Swapping residues in a minibinder against a MaoC family dehydratase

The target is a MaoC family dehydratase from Pelagibacterium, or possibly one domain of it.

Target sequence: MIDAPIPLLSVETPQSLAVHAGTSLGQSRWVAIDQSMINGFAALSGDNHWIHVDIDRAAQEMPGGKTIAHGLLLLSLIPGLLQEIYRIERRGMGLNYGYDRVRFISQVPVGSRVRLDLALIAAETHQLGTRILTDATLELEGSDKPALIARNIVLVKDPEK

Starting binder: SEETEEDKAYKEYFKSLRAYRDNYRKFRRKYGGYLDDPEVQVILQAFRQQQAQLRAQMDALFQ

All structures and changes in binding here come from computation, and none has been measured.

Step 1 is Y10Q/Y24F, both in the binder's first helix. Tyr10 hydrogen-bonds to the target's Arg103 and rests on Ile105 and Lys145, while Tyr24 lies on target Thr23 and Ser24, hydrogen-bonding to the threonine. Predicted binding is greatly improved, and this design becomes the baseline. Gln10 hydrogen-bonds to target Lys145, and Phe24 keeps the ring's packing without the hydroxyl. That loop may need only a flat nonpolar face, but the gain cannot be assigned to either swap alone.

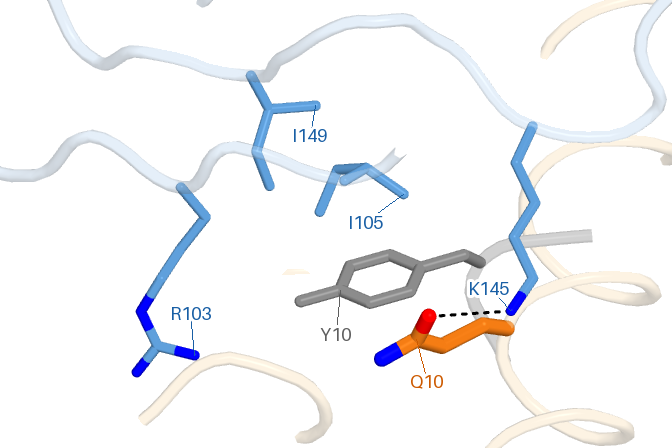
Y10Q by target Arg103, Ile105 and Lys145, with the old side chain gray, the new one orange and target residues blue. Here and below, any dashes link polar atoms that lie close in one sampled model; the text counts only contacts that most of the models share.

Step 2 is R21K/F24L. Binder Arg21 forms salt bridges with the target's Asp117 and Glu139 and a hydrogen bond with Thr137, and Phe24 covers target Thr23 and Ser24. The pair is predicted to weaken binding sharply. Lys21 keeps Asp117 and Thr137 and reaches the Asp135 backbone, but loses Glu139. Leu24 touches the same residues as the ring did, perhaps less fully. Either swap could be responsible.

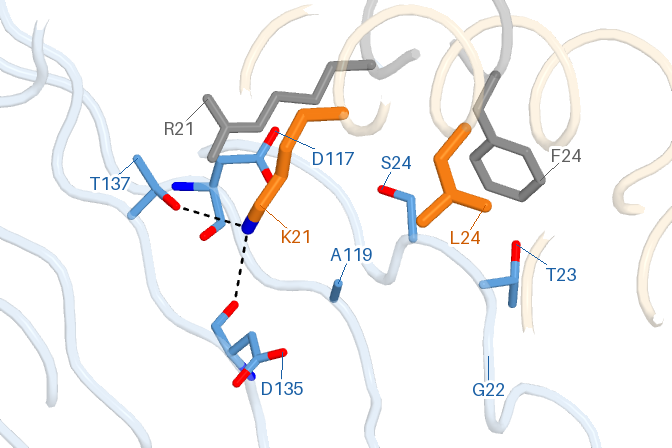
R21K/F24L with target Thr23, Ser24, Asp117, Asp135 and Thr137.

Step 3 is R18K/F62L. Binder Arg18 lies against the target's Asp144 and hydrogen-bonds to its backbone. Phe62, late in the second helix, sits on target Arg103, Ile105 and Ile149, with a backbone hydrogen bond to Arg103. Predicted affinity is much lower. Lys18 loses its hydrogen bond, as does Leu62, which leaves both isoleucines and touches only Arg101 and Arg103. Losing aromatic cover over that nonpolar patch is a plausible cost, though the lysine may contribute.

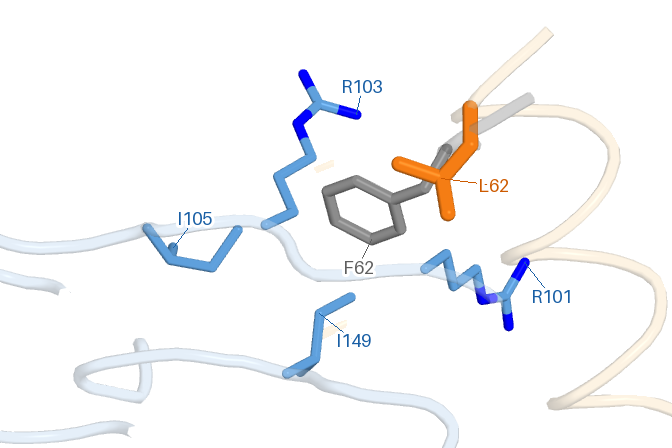
F62L with target Arg101, Arg103, Ile105 and Ile149.

Step 4, R21N/R48T, replaces the binder arginine that pairs with target Asp117 and Glu139, and another in the second helix that hydrogen-bonds to the backbone of target Val19 and Ala21. Predicted binding is essentially unchanged, so the baseline stays. Asn21 hydrogen-bonds to target Gln27 and Asp117, while Thr48 only grazes Gly22 and Thr23. Unless the swaps offset each other, both arginines seem to add little, perhaps because water competes for their polar partners.

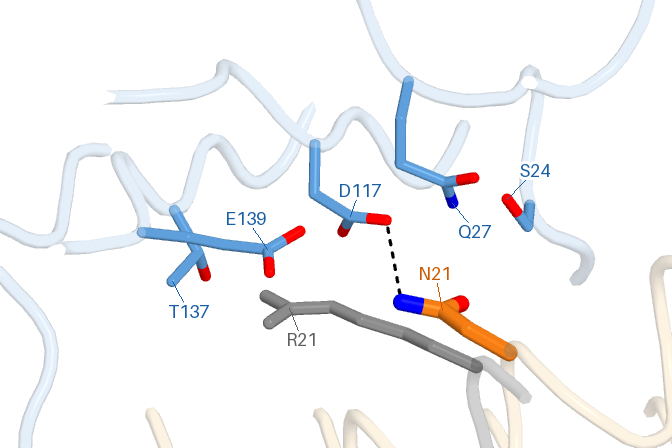
R21N with target Gln27, Asp117, Thr137 and Glu139.

Step 5 is F24L/R25Y. Binder Phe24 rests on target Thr23 and Ser24, and its neighbor Arg25 touches target Ile6 and hydrogen-bonds to Gln27, near the like-charged Arg115. The predicted effect is strongly negative. The complex has no reliable modelled pose, so contacts cannot explain the result. F24L is shared with step 2, which casts suspicion on the leucine without clearing the tyrosine.

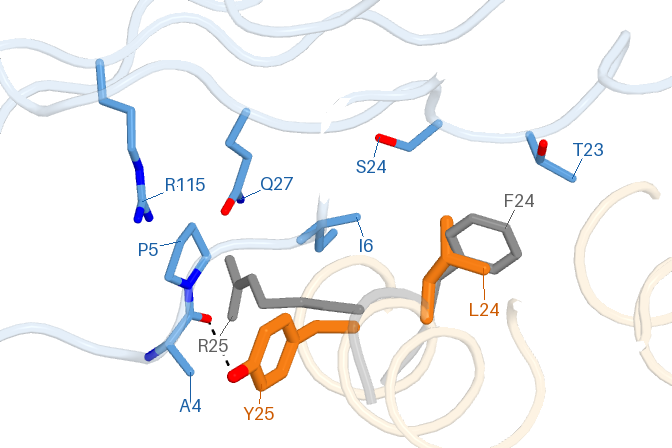
F24L/R25Y with target Ile6, Thr23, Ser24, Gln27 and Arg115.

Step 6 is Y20K/L44Y, one swap in each binder helix. Tyr20 only brushes the target's Gly22 to Ser24, and Leu44 brushes Thr23. Predicted binding is reduced. Lys20 finds no lasting partner, while Tyr44 lies on target Thr23 and hydrogen-bonds to the Val19 backbone. Binder Arg48 loses its own bond to that backbone, so the tyrosine may simply displace an existing interaction. The loss of the ring at position 20 could also matter.

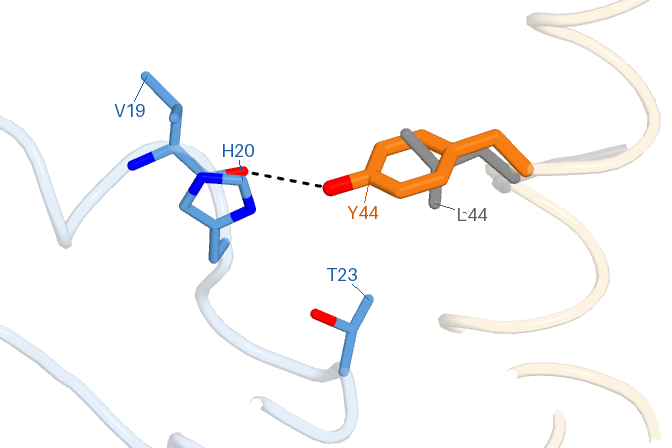
L44Y with target Val19, His20 and Thr23.

Step 7, R25Q/Q51N, changes binder Arg25, next to target Ile6, Gln27 and Arg115, and binder Gln51, which sits on target Gly22 and Thr23 and hydrogen-bonds to the latter's backbone. Predicted affinity stays about level, and neither swap is kept. Gln25 preserves the Ile6 and Gln27 contacts without the charge, and the shorter Asn51 reaches only Gly22. Either the repulsion and the lost hydrogen bond are both minor, or their effects cancel.

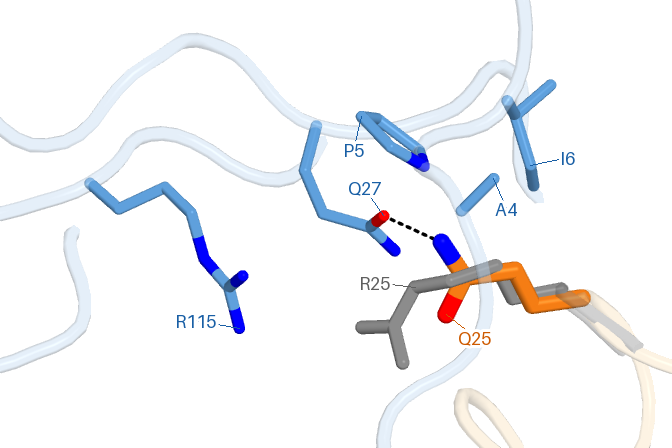
R25Q with target Ile6, Gln27 and Arg115.

Step 8 is R21S alone, at the binder arginine that engages target Asp117, Thr137 and Glu139. The predicted effect is neutral, and the baseline is retained. Ser21 hydrogen-bonds to Asp117, and binder Arg18 takes over the salt bridge to Glu139. As step 4 suggested, position 21 appears not to need a positive charge, which makes F24L the likelier cause of the drop in step 2.

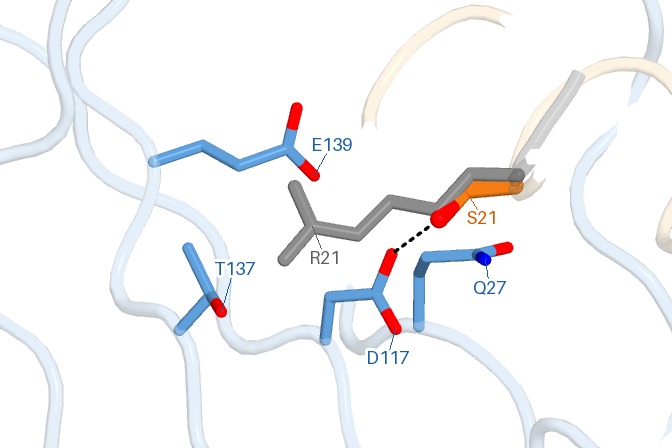
R21S with target Gln27, Asp117, Thr137 and Glu139.

Step 9 is F24L/Q63L. Binder Phe24 sits on target Thr23 and Ser24, and the C-terminal Gln63 makes only glancing contact with target Arg103. Predicted binding is greatly reduced. Leu24 still meets the same residues, and Leu63 adds a backbone hydrogen bond to Arg103, while binder Asp7, Gln10 and Lys11 lose interactions with target Lys145. F24L has now accompanied a large predicted loss with three different partners. It is never tested alone, but the likely reading is that a branched side chain cannot replace the broad ring.

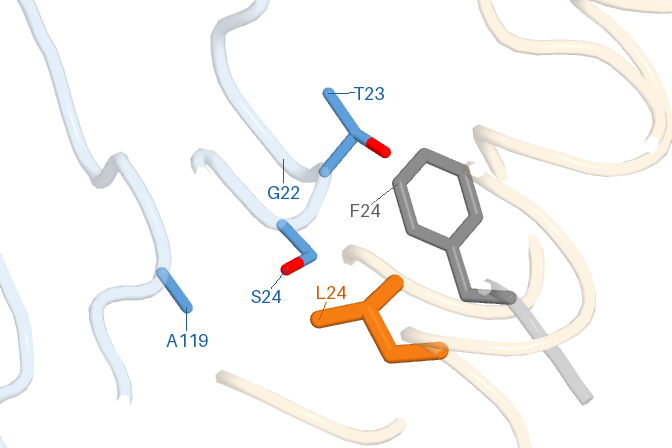
F24L with target Gly22, Thr23, Ser24 and Ala119.

Step 10 is Y20I/R55Y. Binder Tyr20 skims the target's Gly22 to Ser24. Arg55, in the second helix, lies on target Ile121 and forms a salt bridge with Asp135, close to Arg151. These swaps are predicted to weaken binding considerably. Ile20 has no stable contact, and Tyr55 turns to target Arg101 and Arg151, hydrogen-bonding to the former. Giving up Ile121 and Asp135 may be costly, but this design also lacks Tyr20, as in step 6, so the cause remains open.

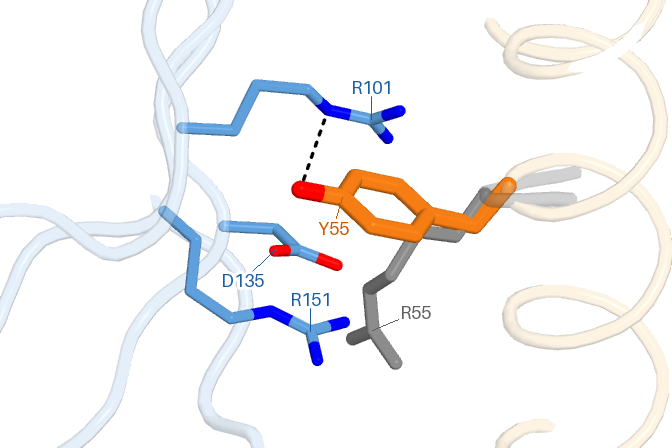
R55Y with target Arg101, Asp135 and Arg151, the old binder overlaid on the new pose.

Step 11 is R18H, at the binder arginine that rests on target Asp144 and hydrogen-bonds to its backbone. Predicted affinity is lower. His18 keeps the hydrogen bond but no longer lies against the aspartate. A shorter, mostly neutral side chain probably suits this acidic region less well. Lysine kept the packing and lost the bond in step 3, so arginine may be favored for providing both.

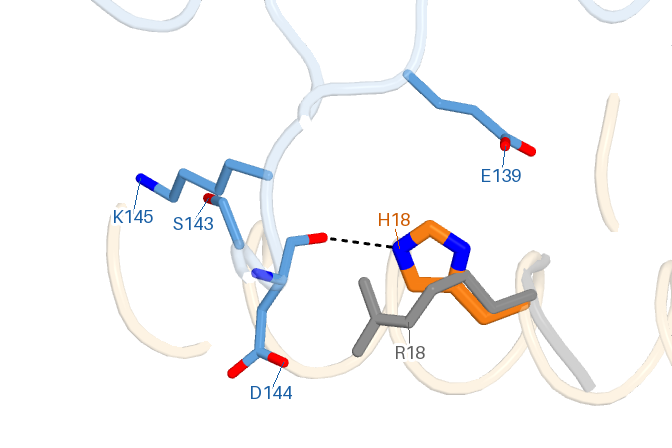
R18H with target Glu139, Ser143, Asp144 and Lys145.

Step 12 is F14V/Q51M. Binder Phe14 contacts the target's Lys145, Pro146 and Ile149, and Gln51 lies on target Gly22 and Thr23, bonded to the Thr23 backbone. The predicted effect is positive, and both swaps enter the baseline. Val14 sits on target Asp144, Lys145 and Pro146. Met51 gives up the hydrogen bond but extends its packing to Ser24 and Ala119. A flexible nonpolar chain may fill this spot better than the amides of glutamine or asparagine, though the valine could equally account for the gain.

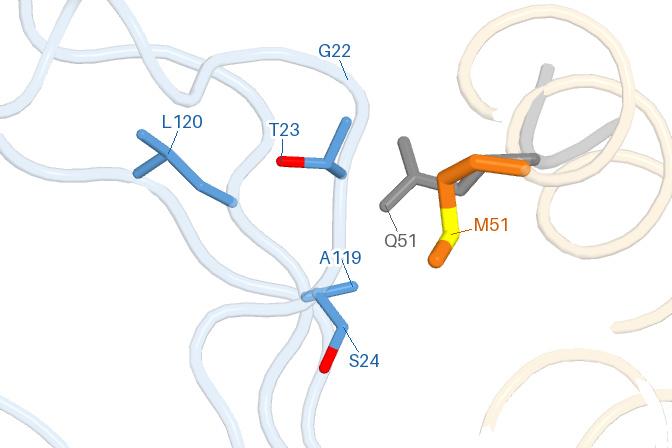
Q51M with target Gly22, Thr23, Ser24 and Ala119.

Step 13, E2N/Q45N, alters the binder's N-terminal loop and second helix, at residues with no persistent target contact. Predicted binding is unchanged, and the swaps are dropped. Neither asparagine engages the target, as might be expected for polar replacements outside the interface.

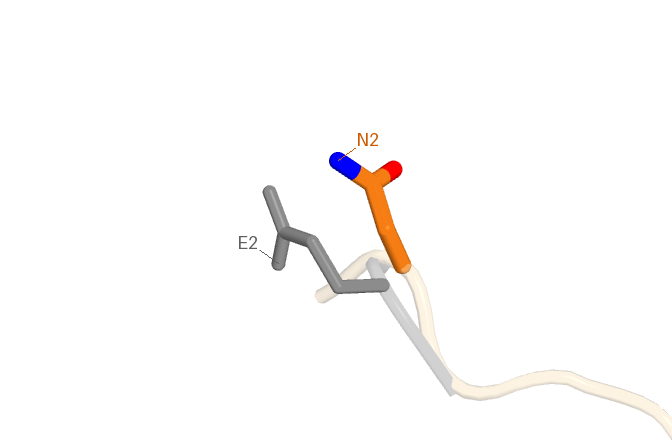
E2N, with no target residue near enough to draw.

Step 14 is R21M. In the current baseline, binder Arg21 touches target Gln27 and pairs with Asp117 and Glu139, but also sits near Arg115. The swap is predicted to strengthen binding and is carried forward. Met21 lies across target Ser24, Gly26 and Gln27, while binder Arg18 picks up Glu139 and itself comes close to Arg115. Asparagine and serine removed the charge from the earlier baseline with no predicted gain, so the benefit probably comes from methionine's nonpolar packing more than from neutrality.

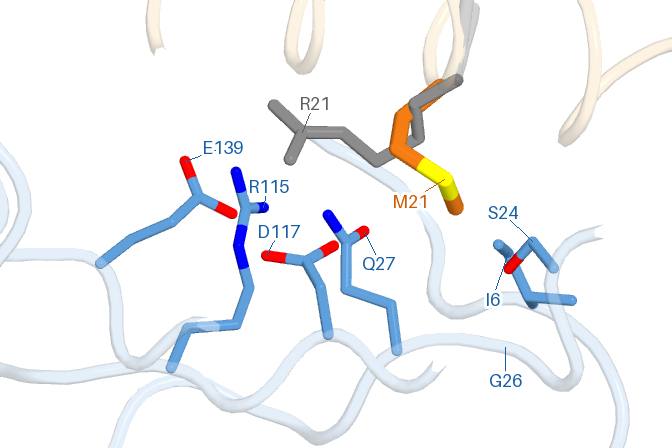
R21M with target Ser24, Gly26, Gln27, Arg115, Asp117 and Glu139.

Step 15 is Q63N, at the binder's last residue, which lightly touches target Arg101 and Arg103. Predicted affinity is about the same, and the baseline stands. Asn63 makes the same faint contacts, suggesting that the length of this amide matters little.

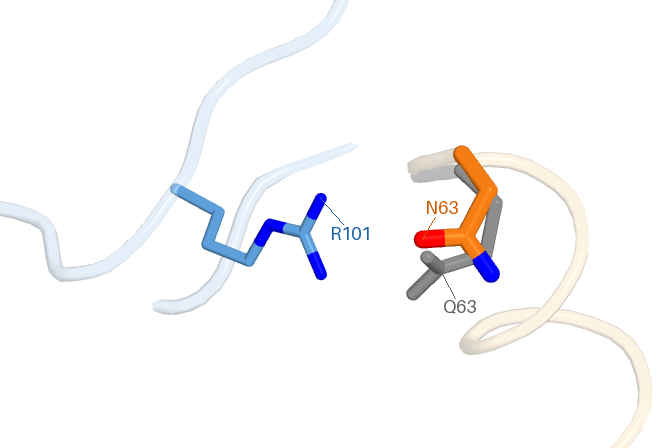
Q63N beside target Arg101.

Step 16 is L17S/R28M, both in the first helix. Binder Leu17 rests on target Asp117 and Thr137, and Arg28 touches target Ile6 and hydrogen-bonds to the Leu25 backbone. Predicted binding is reduced. Ser17 hardly reaches Asp117, and Met28 has no consistent contact. Serine is probably too small to cover the strand surface, and methionine cannot donate arginine's hydrogen bond, so either may contribute.

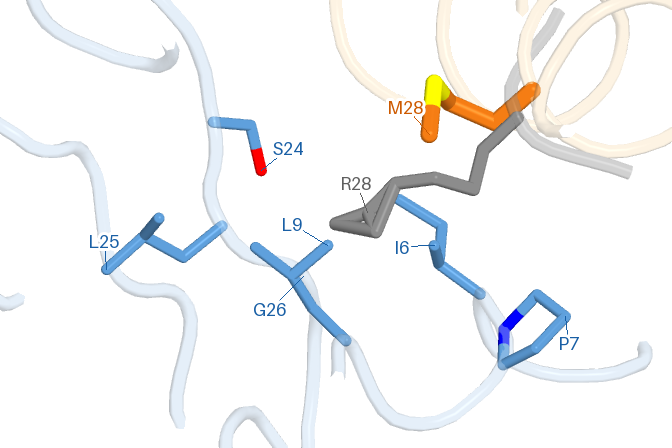
R28M with target Ile6, Pro7, Ser24 and Leu25.

The best design is the baseline from step 14, carrying Y10Q/F14V/R21M/Y24F/Q51M. Its predicted binding is greatly improved over the start, and its interface is modelled with confidence.

Final binder: SEETEEDKAQKEYVKSLRAYMDNFRKFRRKYGGYLDDPEVQVILQAFRQQMAQLRAQMDALFQ

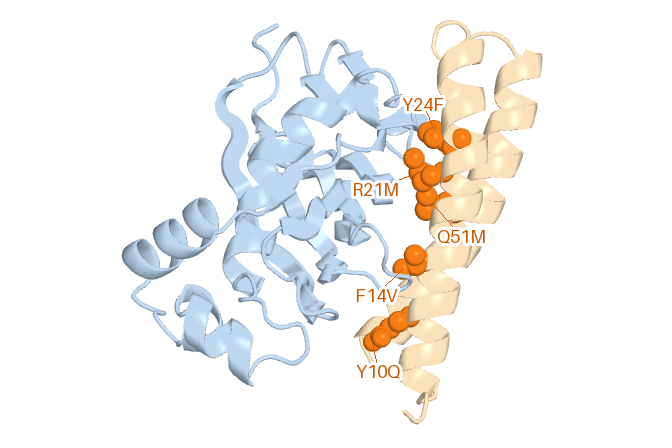
The final complex, with the target pale blue, the binder pale orange and side chains that differ from the start as orange spheres.

The predictions favor nonpolar cover over the target's Gly22 to Gln27 stretch: an aromatic ring at binder position 24 and methionines at 21 and 51. At the target's 143 to 146 loop they favor arginine at binder position 18, which also reaches Glu139, and the best design has glutamine and valine in place of the rings at 10 and 14. Only the preferences at 18 and 21 rest on single swaps.

Paired swaps also argue for keeping binder Phe62 on target Arg103 and Ile149, Arg55 by Ile121 and Asp135, Leu17 on Asp117 and Thr137, Tyr20 beside Ser24 and Arg28 at the Leu25 backbone. Binder positions 2 and 45, and the amide at 63, appear tolerant. The predictions disfavor leucine at 24 most consistently, along with histidine at 18 and designs that shrink the nonpolar side chains at 17 or 62, and they give little reason to preserve salt bridges at position 21.